# Reshaping a minibinder against ribosomal protein L7Ae

The target is ribosomal protein L7Ae from Bacillaceae: MTASFLSFLGLAARAGRVKTGDDTVLKEMRKGSLHLVIIASDASPNTQKKFRDKSSYYHVPMLIAKDRDSLGQAIGKHSRVIVGVTDKGFANKLISMLDD

The starting design is a 93-residue minibinder: SDKKIAKKLVKIFKKNPGLKNSVMAFLSSLIARGGAPLTEEEFEAMHSFLVDEVVQNEGVPDAKKAEVRAFMRKALKYMLKNPEEVLELLKNQ

The two are predicted to dock like this:
């Protein structure tokens, strides 16, 4: 088990298949081009609820995982609370890595 | 041989269009960034992704999974060594 969730998220970001930011991720959800939203475990309850409600409405899988510093670092940025994945294959792999 | 690897990859991606699209995105990004090498952890993550996609989409039996893992390791090395050639092959499907 040498593959990690954060390493694969970084590969998805390098492939141009990751979006971050509240408004950007919501835009992708509305367009039907988001296949996973990842919310940092240290996100506020308001943020978690907002994205739980939105992901349910648009039928996008949601994971609460890691922390904002780890998520940001994995995608080559500073801390990030909200990360969206726009590739279905990459999204499915990321989900499988946490559903163990 | 590289020719045999390329032929088998074309067949695999024809059967797995979602995987083909993910790989094309990855290779395009690699080329655009000047081919920065993958770390060992990144290589193993991509290898695991490729194997999982083929195994699941094609219903590969347990007895054959080791063959898929071995081939996909060779295939990933080939694709990383020849990203422009592979991308061109995939565009022409």
């Amino acid at each position: 088990m040498t593959a990690s969730f954060l390493s694969f998220l970084g590969l998805a970001a390098r492939a141009g298949r990751v979006k971050t930011g509240d408004d950007t991720v919501l835009k992708e959800m509305r367009k039907g081009s988001l296949h996973l939203v990842i919310i940092a475990s240290d996100a506020s309850p308001n943020t978690q609820k907002k994205f739980r409600d939105k992901s349910s409405y648009y039928h996008v899988p949601m994971l609460i995982a890691k922390d904002r510093d780890s998520l940001g670092q994995a995608i080559g940025k500073h801390s990030r609370v909200i990360v969206g994945v726009t590739d279905k294959g990459f999204a499915n792999k990321l989900i499988s890595m946490l559903d163990d | 041989s590289d020719k045999k690897i390329a032929k088998k990859l074309v067949k695999i991606f024809k059967k797995n269009p979602g995987l083909k699209n993910s790989v094309m995105a990855f290779l395009s990004s690699l080329i655009a960034r000047g081919g920065a090498p993958l770390t060992e952890e990144e290589f193993e993550a991509m290898h695991s992704f490729l194997v999982d996609e083929v195994v699941q989409n094609e219903g590969v039996p347990d007895a054959k999974k080791a063959e898929v893992r071995a081939f996909m390791r060779k295939a990933l090395k080939y694709m990383l060594k020849n990203p422009e050639e592979v991308l061109e092959l995939l565009k022409n499907q």

All the structures here are computed, and every verdict on binding comes from a prediction, not a measurement.

## Helix 2 and the loop that follows it

The first variant changes the binder's phenylalanine 26 to leucine, proline 37 to threonine and aspartate 62 to lysine. The modelled interface improves. In helix 2, Phe26 only grazes the target's Leu11 and Ala15, whereas Leu26 settles against both, so a smaller aliphatic side chain may fit this nonpolar patch more readily than a rigid ring. Thr37, like the proline, just brushes the target's Arg14, and position 62 stays clear of the target.

The binder also gives up contacts, from Arg33 and the Ala36 backbone to the target's Arg14, and from Met46 to the target's Leu11. Leu26 is the most visible gain, but the credit belongs to the set, and all three changes enter the working design.

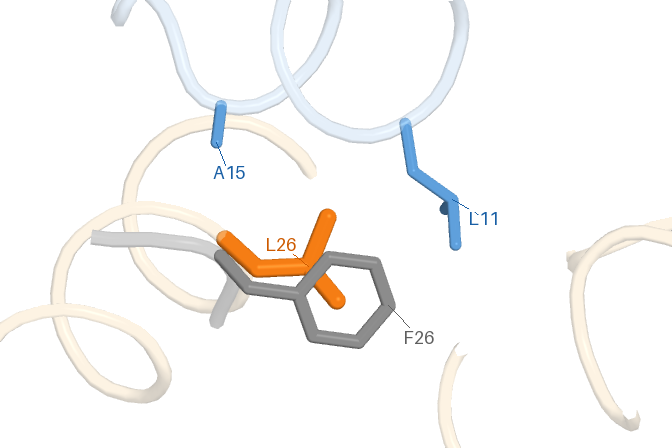
Phenylalanine 26 to leucine beside the target's Leu11 and Ala15, with the old side chain gray, the new one orange and target residues blue. Only one of the repeated predictions is pictured each time, with dashes for its possible hydrogen bonds; the text counts only contacts that most of the models share.

Changing serine 22 to threonine, also in binder helix 2, makes the modelled interface deteriorate sharply. Ser22 hydrogen-bonds to the target's Asp87 and rests against its Phe90. Threonine keeps both interactions and presses against Asp87 as well, while over in helix 3 the binder's Glu41, Ala45 and Ser48 lose contacts with the target's Ser4, Phe8 and Lys93. The site may be too tight for an extra methyl group, although the local contacts show no obvious fault. Serine stays.

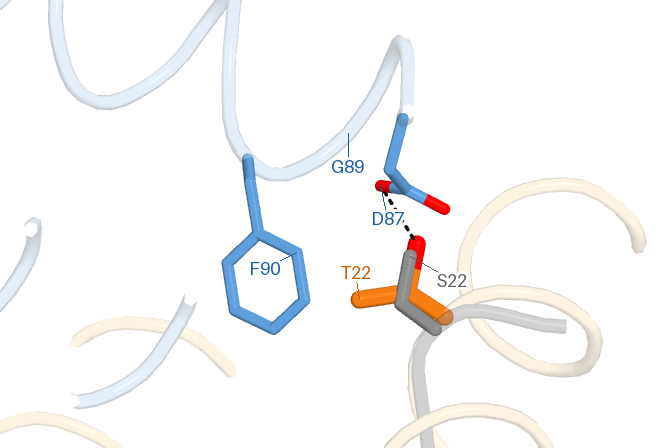
Serine 22 to threonine, with the target's Asp87, Gly89 and Phe90.

With the binder's glycine 18 changed to aspartate, the modelled interface improves. Glycine makes no lasting contact from this end of helix 2, but Asp18 lies against the target's Lys88 and forms a salt bridge with it. A carboxylate is a natural partner for an exposed lysine, and this pairing probably explains the gain. The binder's Met46 also returns to the target's Leu11.

The helix 3 contacts lost with Thr22 disappear here too, so their loss alone is unlikely to explain the earlier setback. Asp18 joins the working design.

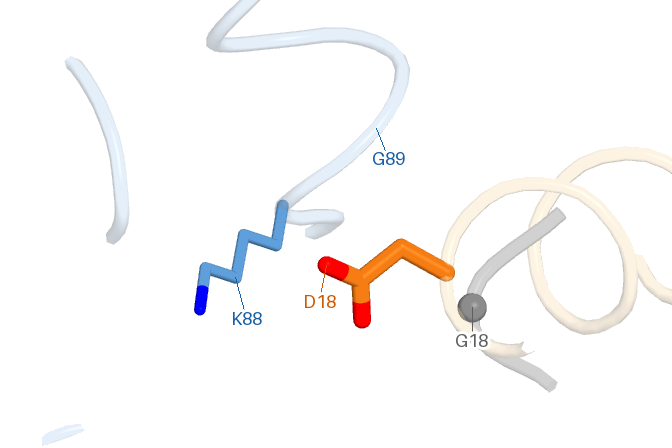
Glycine 18 to aspartate, with the target's Lys88 and Gly89.

The next variant changes serine 22 to tyrosine and alanine 36 to tryptophan. The modelled interface deteriorates badly, and the binder can no longer be placed reliably on the target. There are thus no new contacts to read. Tyrosine replaces the small residue that fits against the target's Asp87 and Phe90, and tryptophan replaces a loop alanine that skims its Arg14. Crowding at position 22 would agree with the threonine result, but either ring could be responsible, and neither is kept.

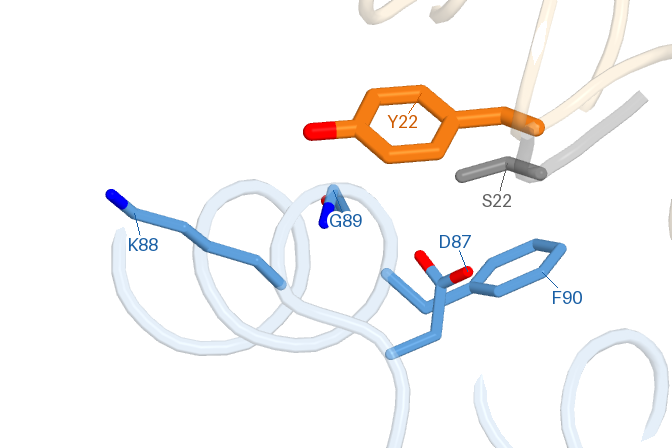
Serine 22 to tyrosine, with the target's Asp87, Lys88, Gly89 and Phe90.

A large deterioration of the modelled interface follows the change of leucine 38 to glutamate. Leu38 sits in the binder's loop between helices 2 and 3, lightly touching the target's Leu11 and Arg14. Glutamate might be expected to pair with that arginine, yet it holds on to neither residue, and the binder's Leu26 gains a contact with the target's Phe90. So light a contact hardly accounts for so large a loss. Perhaps the leucine helps seat the loop between the helices, and it remains in place.

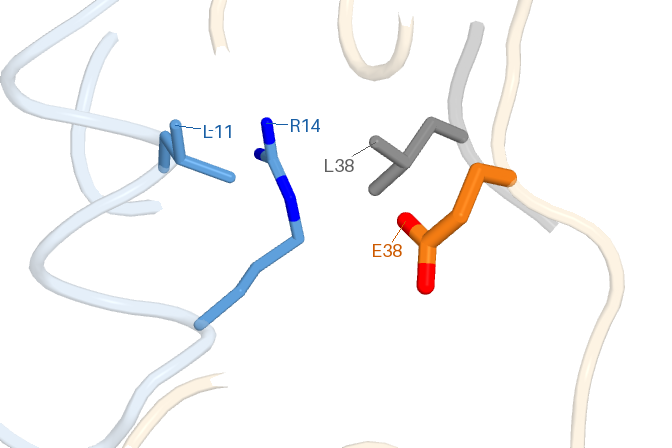
Leucine 38 to glutamate, with the target's Leu11 and Arg14.

Leucine 26 to lysine comes paired with arginine 33 to tyrosine, both in binder helix 2. The modelled interface deteriorates steeply, leaving no trustworthy model of the complex. In the working design, Leu26 covers the target's Leu11 and Ala15, while Arg33 only just reaches its Arg14. Burying a lysine's charge on that nonpolar patch is a plausible cause, though the tyrosine's share cannot be separated out. Both changes are dropped.

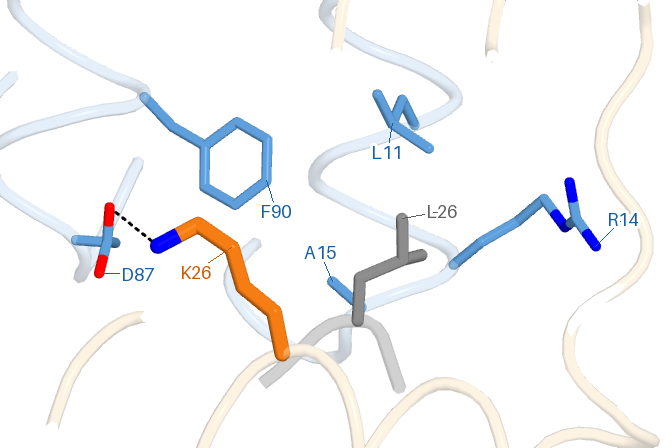
Leucine 26 to lysine, with the target's Leu11, Arg14, Ala15, Asp87 and Phe90.

## The surface around the target's Phe8

When the binder's leucine 38 and phenylalanine 49 both change to methionine, the modelled interface again deteriorates greatly. Phe49 projects from helix 3 onto the target's Phe8, Gly89, Phe90 and Lys93. Met49 keeps the phenylalanines and the glycine but misses the lysine, and Met38 grazes the target's Leu11 without reaching its Arg14.

Both replacements are hydrophobic, so shape may be what counts, since a flexible thioether offers neither the flat face of a ring nor the branching of leucine. Either could carry the loss, and the working design takes neither.

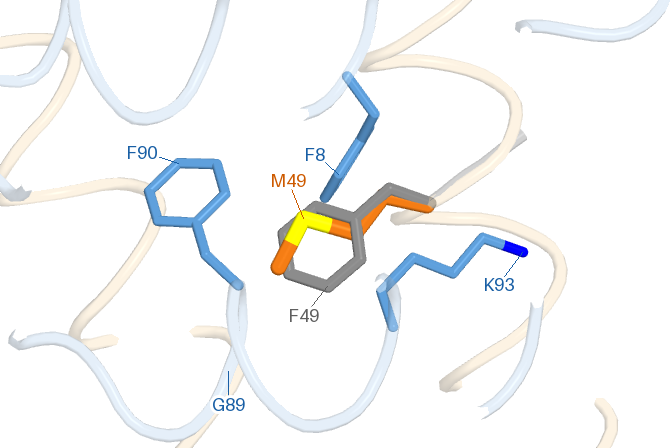
Phenylalanine 49 to methionine, with the target's Phe8, Gly89, Phe90 and Lys93.

## Around the target's Arg14

The modelled interface improves when arginine 33 changes to glutamine. Binder Arg33, in helix 2, holds a positive charge near the target's Arg14 while making only marginal contact. Gln33 is neutral and hydrogen-bonds to that arginine. The likely benefit is relief of like-charge repulsion by a slim polar side chain. Neutrality may not be sufficient, since tyrosine here was part of a variant that lost heavily. Gln33 is carried forward.

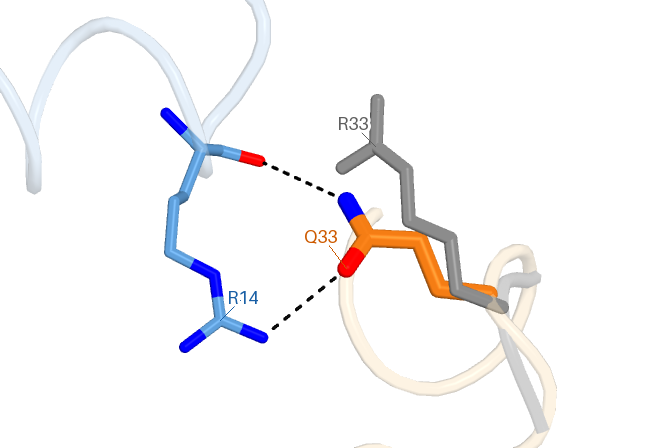
Arginine 33 to glutamine, with the target's Arg14.

Leucine 30 to alanine, one turn back along the same helix, causes the modelled interface to deteriorate. Leu30 touches the target's Arg14 only lightly. Alanine falls short of it, and the hydrogen bond from binder Gln33 disappears too. The leucine's bulk may support the surface that receives the arginine, so the working design retains it.

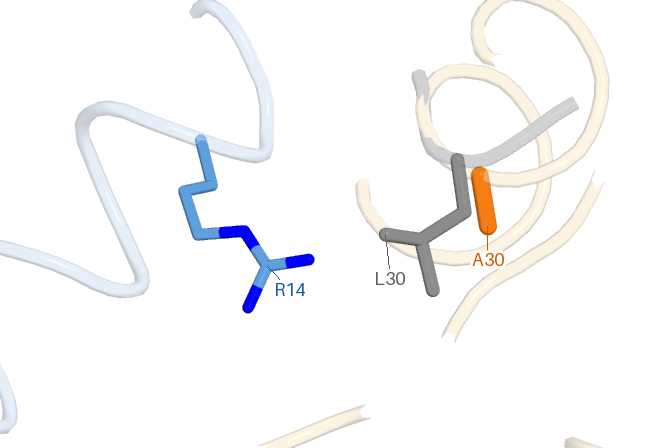
Leucine 30 to alanine, with the target's Arg14.

Changing threonine 39 to serine leaves the modelled interface essentially unchanged. Neither side chain engages the target from this position in the binder's loop, and both offer a small hydroxyl. The binder's Glu42 loses its close packing against the target's Arg14, at no evident cost. Thr39 stays.

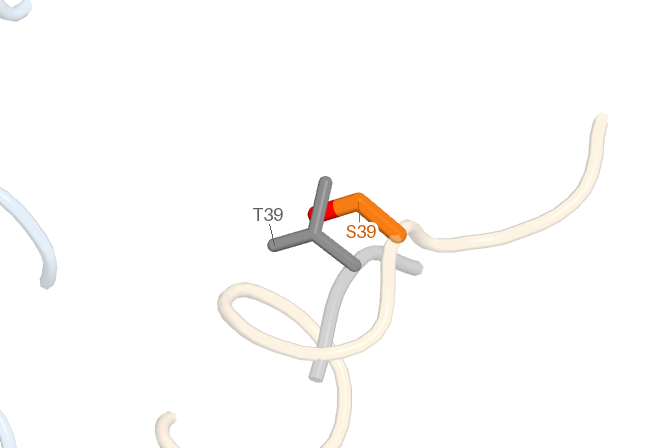
Threonine 39 to serine, with no target residue near enough to be drawn.

## Helix 3 and its neighbours

Another variant combines alanine 25 to leucine, glutamate 42 to leucine and methionine 46 to lysine. The modelled interface deteriorates severely, and the prediction finds no dependable docking arrangement. In the working design, Ala25 of helix 2 lies against the target's Arg17. From helix 3, Glu42 forms a salt bridge with the target's Arg14, and Met46 covers its Leu11.

The variant thus adds bulk at a close contact, removes the arginine's charge partner and puts a charge against a hydrophobic residue. Any of these could be damaging, and none is adopted.

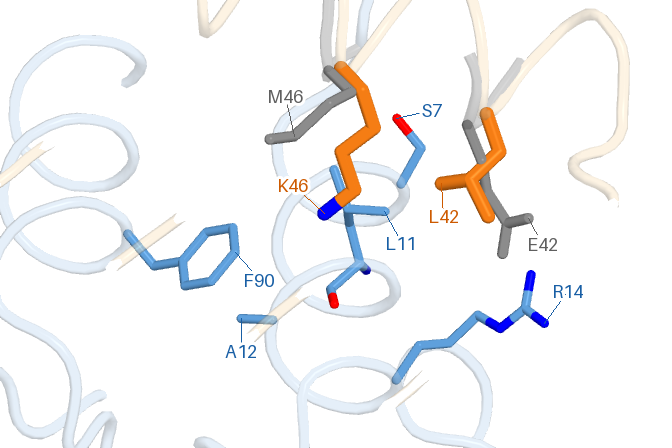
Glutamate 42 to leucine and methionine 46 to lysine, laid onto the earlier design's pose, with the target's Ser7, Leu11, Ala12, Arg14 and Phe90.

For alanine 36 to arginine together with phenylalanine 49 to isoleucine, the modelled interface deteriorates markedly. Arg36 only skims the target's Arg14, as the alanine did, but brings positive charge close to it, and binder Gln33 loses its hydrogen bond there. Ile49 still meets the target's Phe8, Phe90 and Lys93 but leaves Gly89 uncovered.

The binder's Ala45 and Ser48 regain their contacts with the target's Phe8 and Lys93, which does not compensate. As with methionine, the lost ring at position 49 is a suspect, though again it is not tested alone. Both changes are set aside.

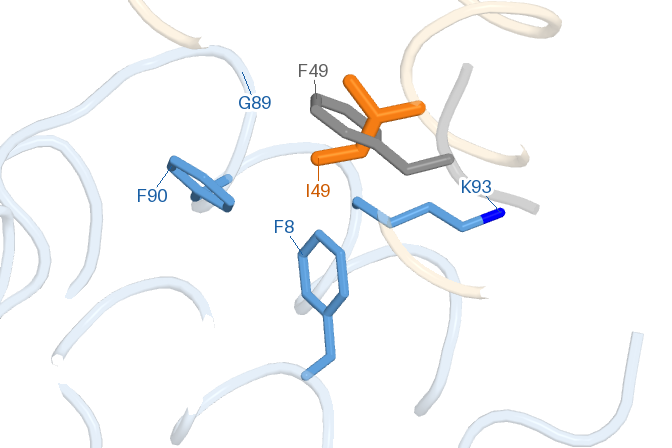
Phenylalanine 49 to isoleucine, with the target's Phe8, Gly89, Phe90 and Lys93.

Leucine 38 to aspartate with aspartate 52 to phenylalanine produces a large deterioration in the modelled interface. In helix 3, Phe52 trades the aspartate's salt bridge to the target's Lys93 for packing against its Asn92, Lys93 and Ser96. Asp38 makes no lasting contact, and the backbone of neighbouring Thr37 loses a hydrogen bond to the target's Arg14. The binder's Leu26, Glu41 and Ser48 gain contacts with the target's Phe90, Ser7 and Lys93, respectively.

Glutamate at position 38 was very costly alone, so the aspartate could explain this result, leaving the effect of Phe52 unknown. The working design is unaltered.

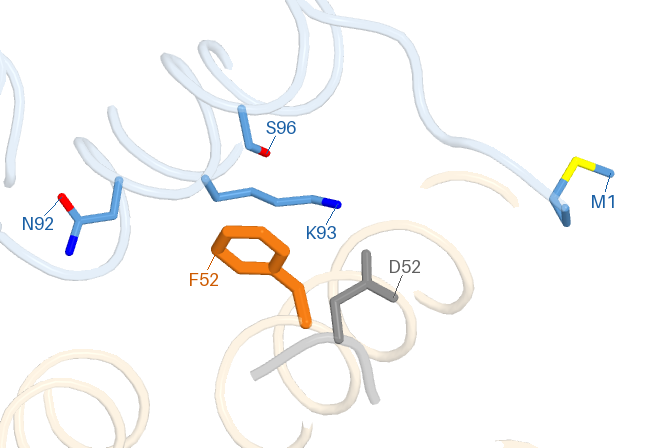
Aspartate 52 to phenylalanine, with the target's Met1, Asn92, Lys93 and Ser96.

## The outer helices and the contact face

The binder's glutamate 88 to alanine makes no appreciable difference to the modelled interface, and is not kept. Neither side chain reaches the target from helix 5. Even so, the hydrogen bond from binder Gln33 to the target's Arg14 vanishes. That bond appears dispensable, which suggests that glutamine helps mainly by removing a positive charge, and that the loss with Ala30 has some further cause.

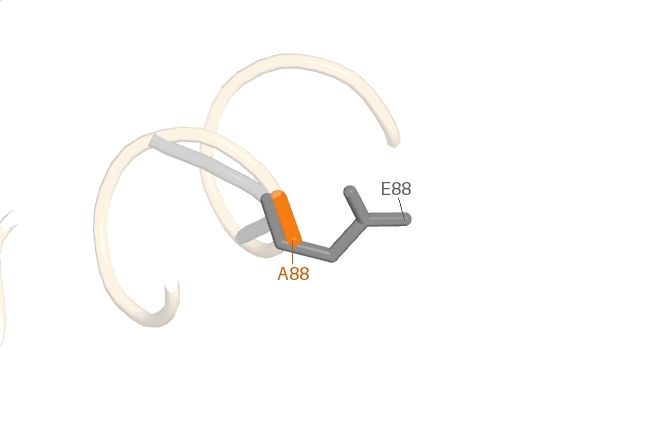
Glutamate 88 to alanine, with no target residue close enough to be shown.

With lysine 3 to proline, valine 10 to alanine and serine 29 to alanine, the modelled interface holds about level. Positions 3 and 10 lie in binder helix 1, out of contact before and after. In helix 2, Ser29 hydrogen-bonds to the backbone of the target's Arg14 and sits against its Ala15. Alanine keeps only the Ala15 contact, while binder Glu42 picks up the target's Leu11. Small size may matter more here than the hydroxyl. None of these changes is carried forward.

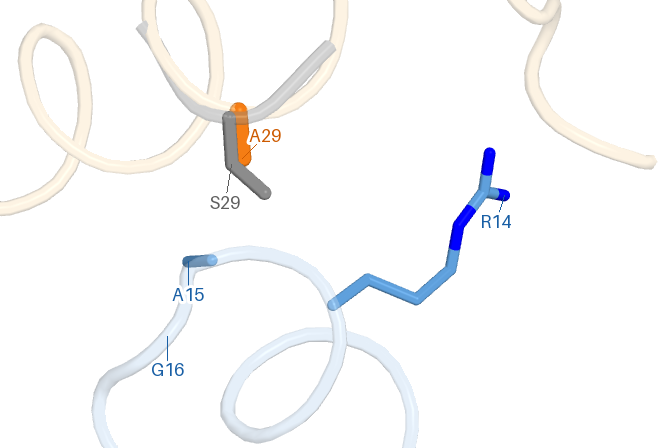
Serine 29 to alanine, with the target's Arg14, Ala15 and Gly16.

Changing the binder's alanine 45 to leucine and leucine 89 to methionine improves the modelled interface. From helix 3, Ala45 only brushes the target's Ala3, Ser7, Phe8 and Leu11, whereas Leu45 fits firmly against Ser7 and Phe8. Binder Glu41 switches from leaning on that serine to hydrogen-bonding with it, and Glu42 gains contact with the target's Leu11.

Position 89, in helix 5, touches the target in neither form. Filling spare room beside the target's Phe8 is therefore the likelier explanation, although it is not isolated. Both changes enter the working design.

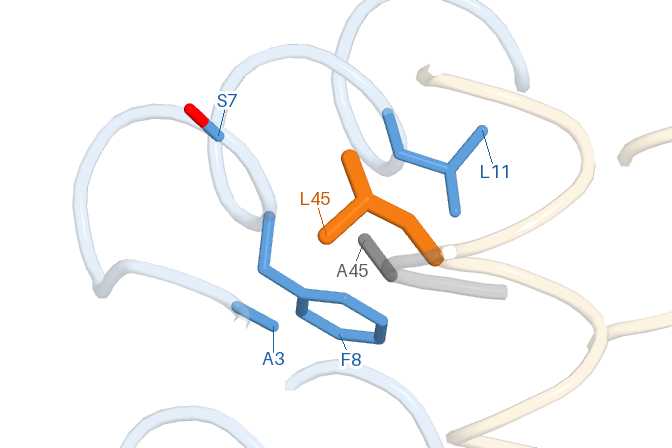
Alanine 45 to leucine, with the target's Ala3, Ser7, Phe8 and Leu11.

Serine 29 to alanine returns, now with proline 83 to glutamine and lysine 91 to arginine, and the modelled interface neither improves nor deteriorates noticeably. Ala29 again keeps the target's Ala15 and forgoes the hydrogen bond to its Arg14 backbone. Positions 83 and 91, in binder helix 5, remain out of contact. The hydroxyl again looks optional, and the working design stands.

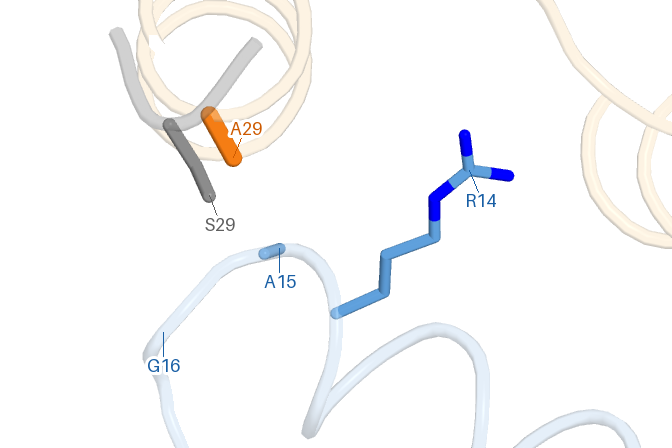
Serine 29 to alanine, shown beside the target's Arg14, Ala15 and Gly16.

## What the target wants

The best design overall carries Asp18, Leu26, Gln33, Thr37, Leu45, Lys62 and Met89. Its modelled interface is confidently predicted and greatly improved over the start.

Its sequence is: SDKKIAKKLVKIFKKNPDLKNSVMALLSSLIAQGGATLTEEEFELMHSFLVDEVVQNEGVPKAKKAEVRAFMRKALKYMLKNPEEVLEMLKNQ

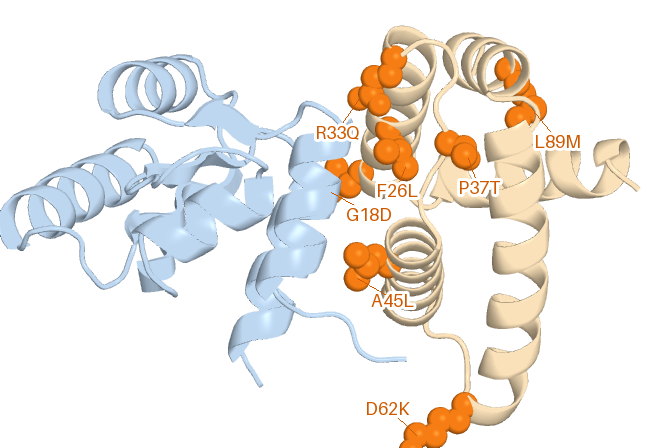
The whole final complex, with the target pale blue, the binder pale orange and the side chains that differ from the start as orange spheres.

The predictions favor a hydrophobic centre built from binder helices 2 and 3. Leu26 lies against the target's Ala15, Met46 against its Leu11, Leu45 against its Ser7 and Phe8, and Phe49 across its Phe8, Gly89, Phe90 and Lys93. The evidence for these side chains comes from combined changes, but it points toward keeping the ring at 49 and avoiding lysine at 26 and 46.

Around that centre, the predictions favor acidic or neutral polar partners for the target's basic residues. Binder Asp18 meets Lys88, although their salt bridge does not persist in the final model, and binder Asp52 pairs with Lys93. The target's Arg14 is held by the binder's Glu42, Gln33 and Thr37 backbone, and positive charge near it is best avoided.

Close approaches appear to need small binder residues: serine at 22 against the target's Asp87 and Phe90, serine or alanine at 29 against its Ala15, and perhaps alanine at 25 against its Arg17. Finally, the predictions favor keeping the binder's Leu30 and Leu38, and keeping acids out of position 38. Both leucines make only glancing contact with the target, yet every variant that replaces either one makes the modelled interface deteriorate.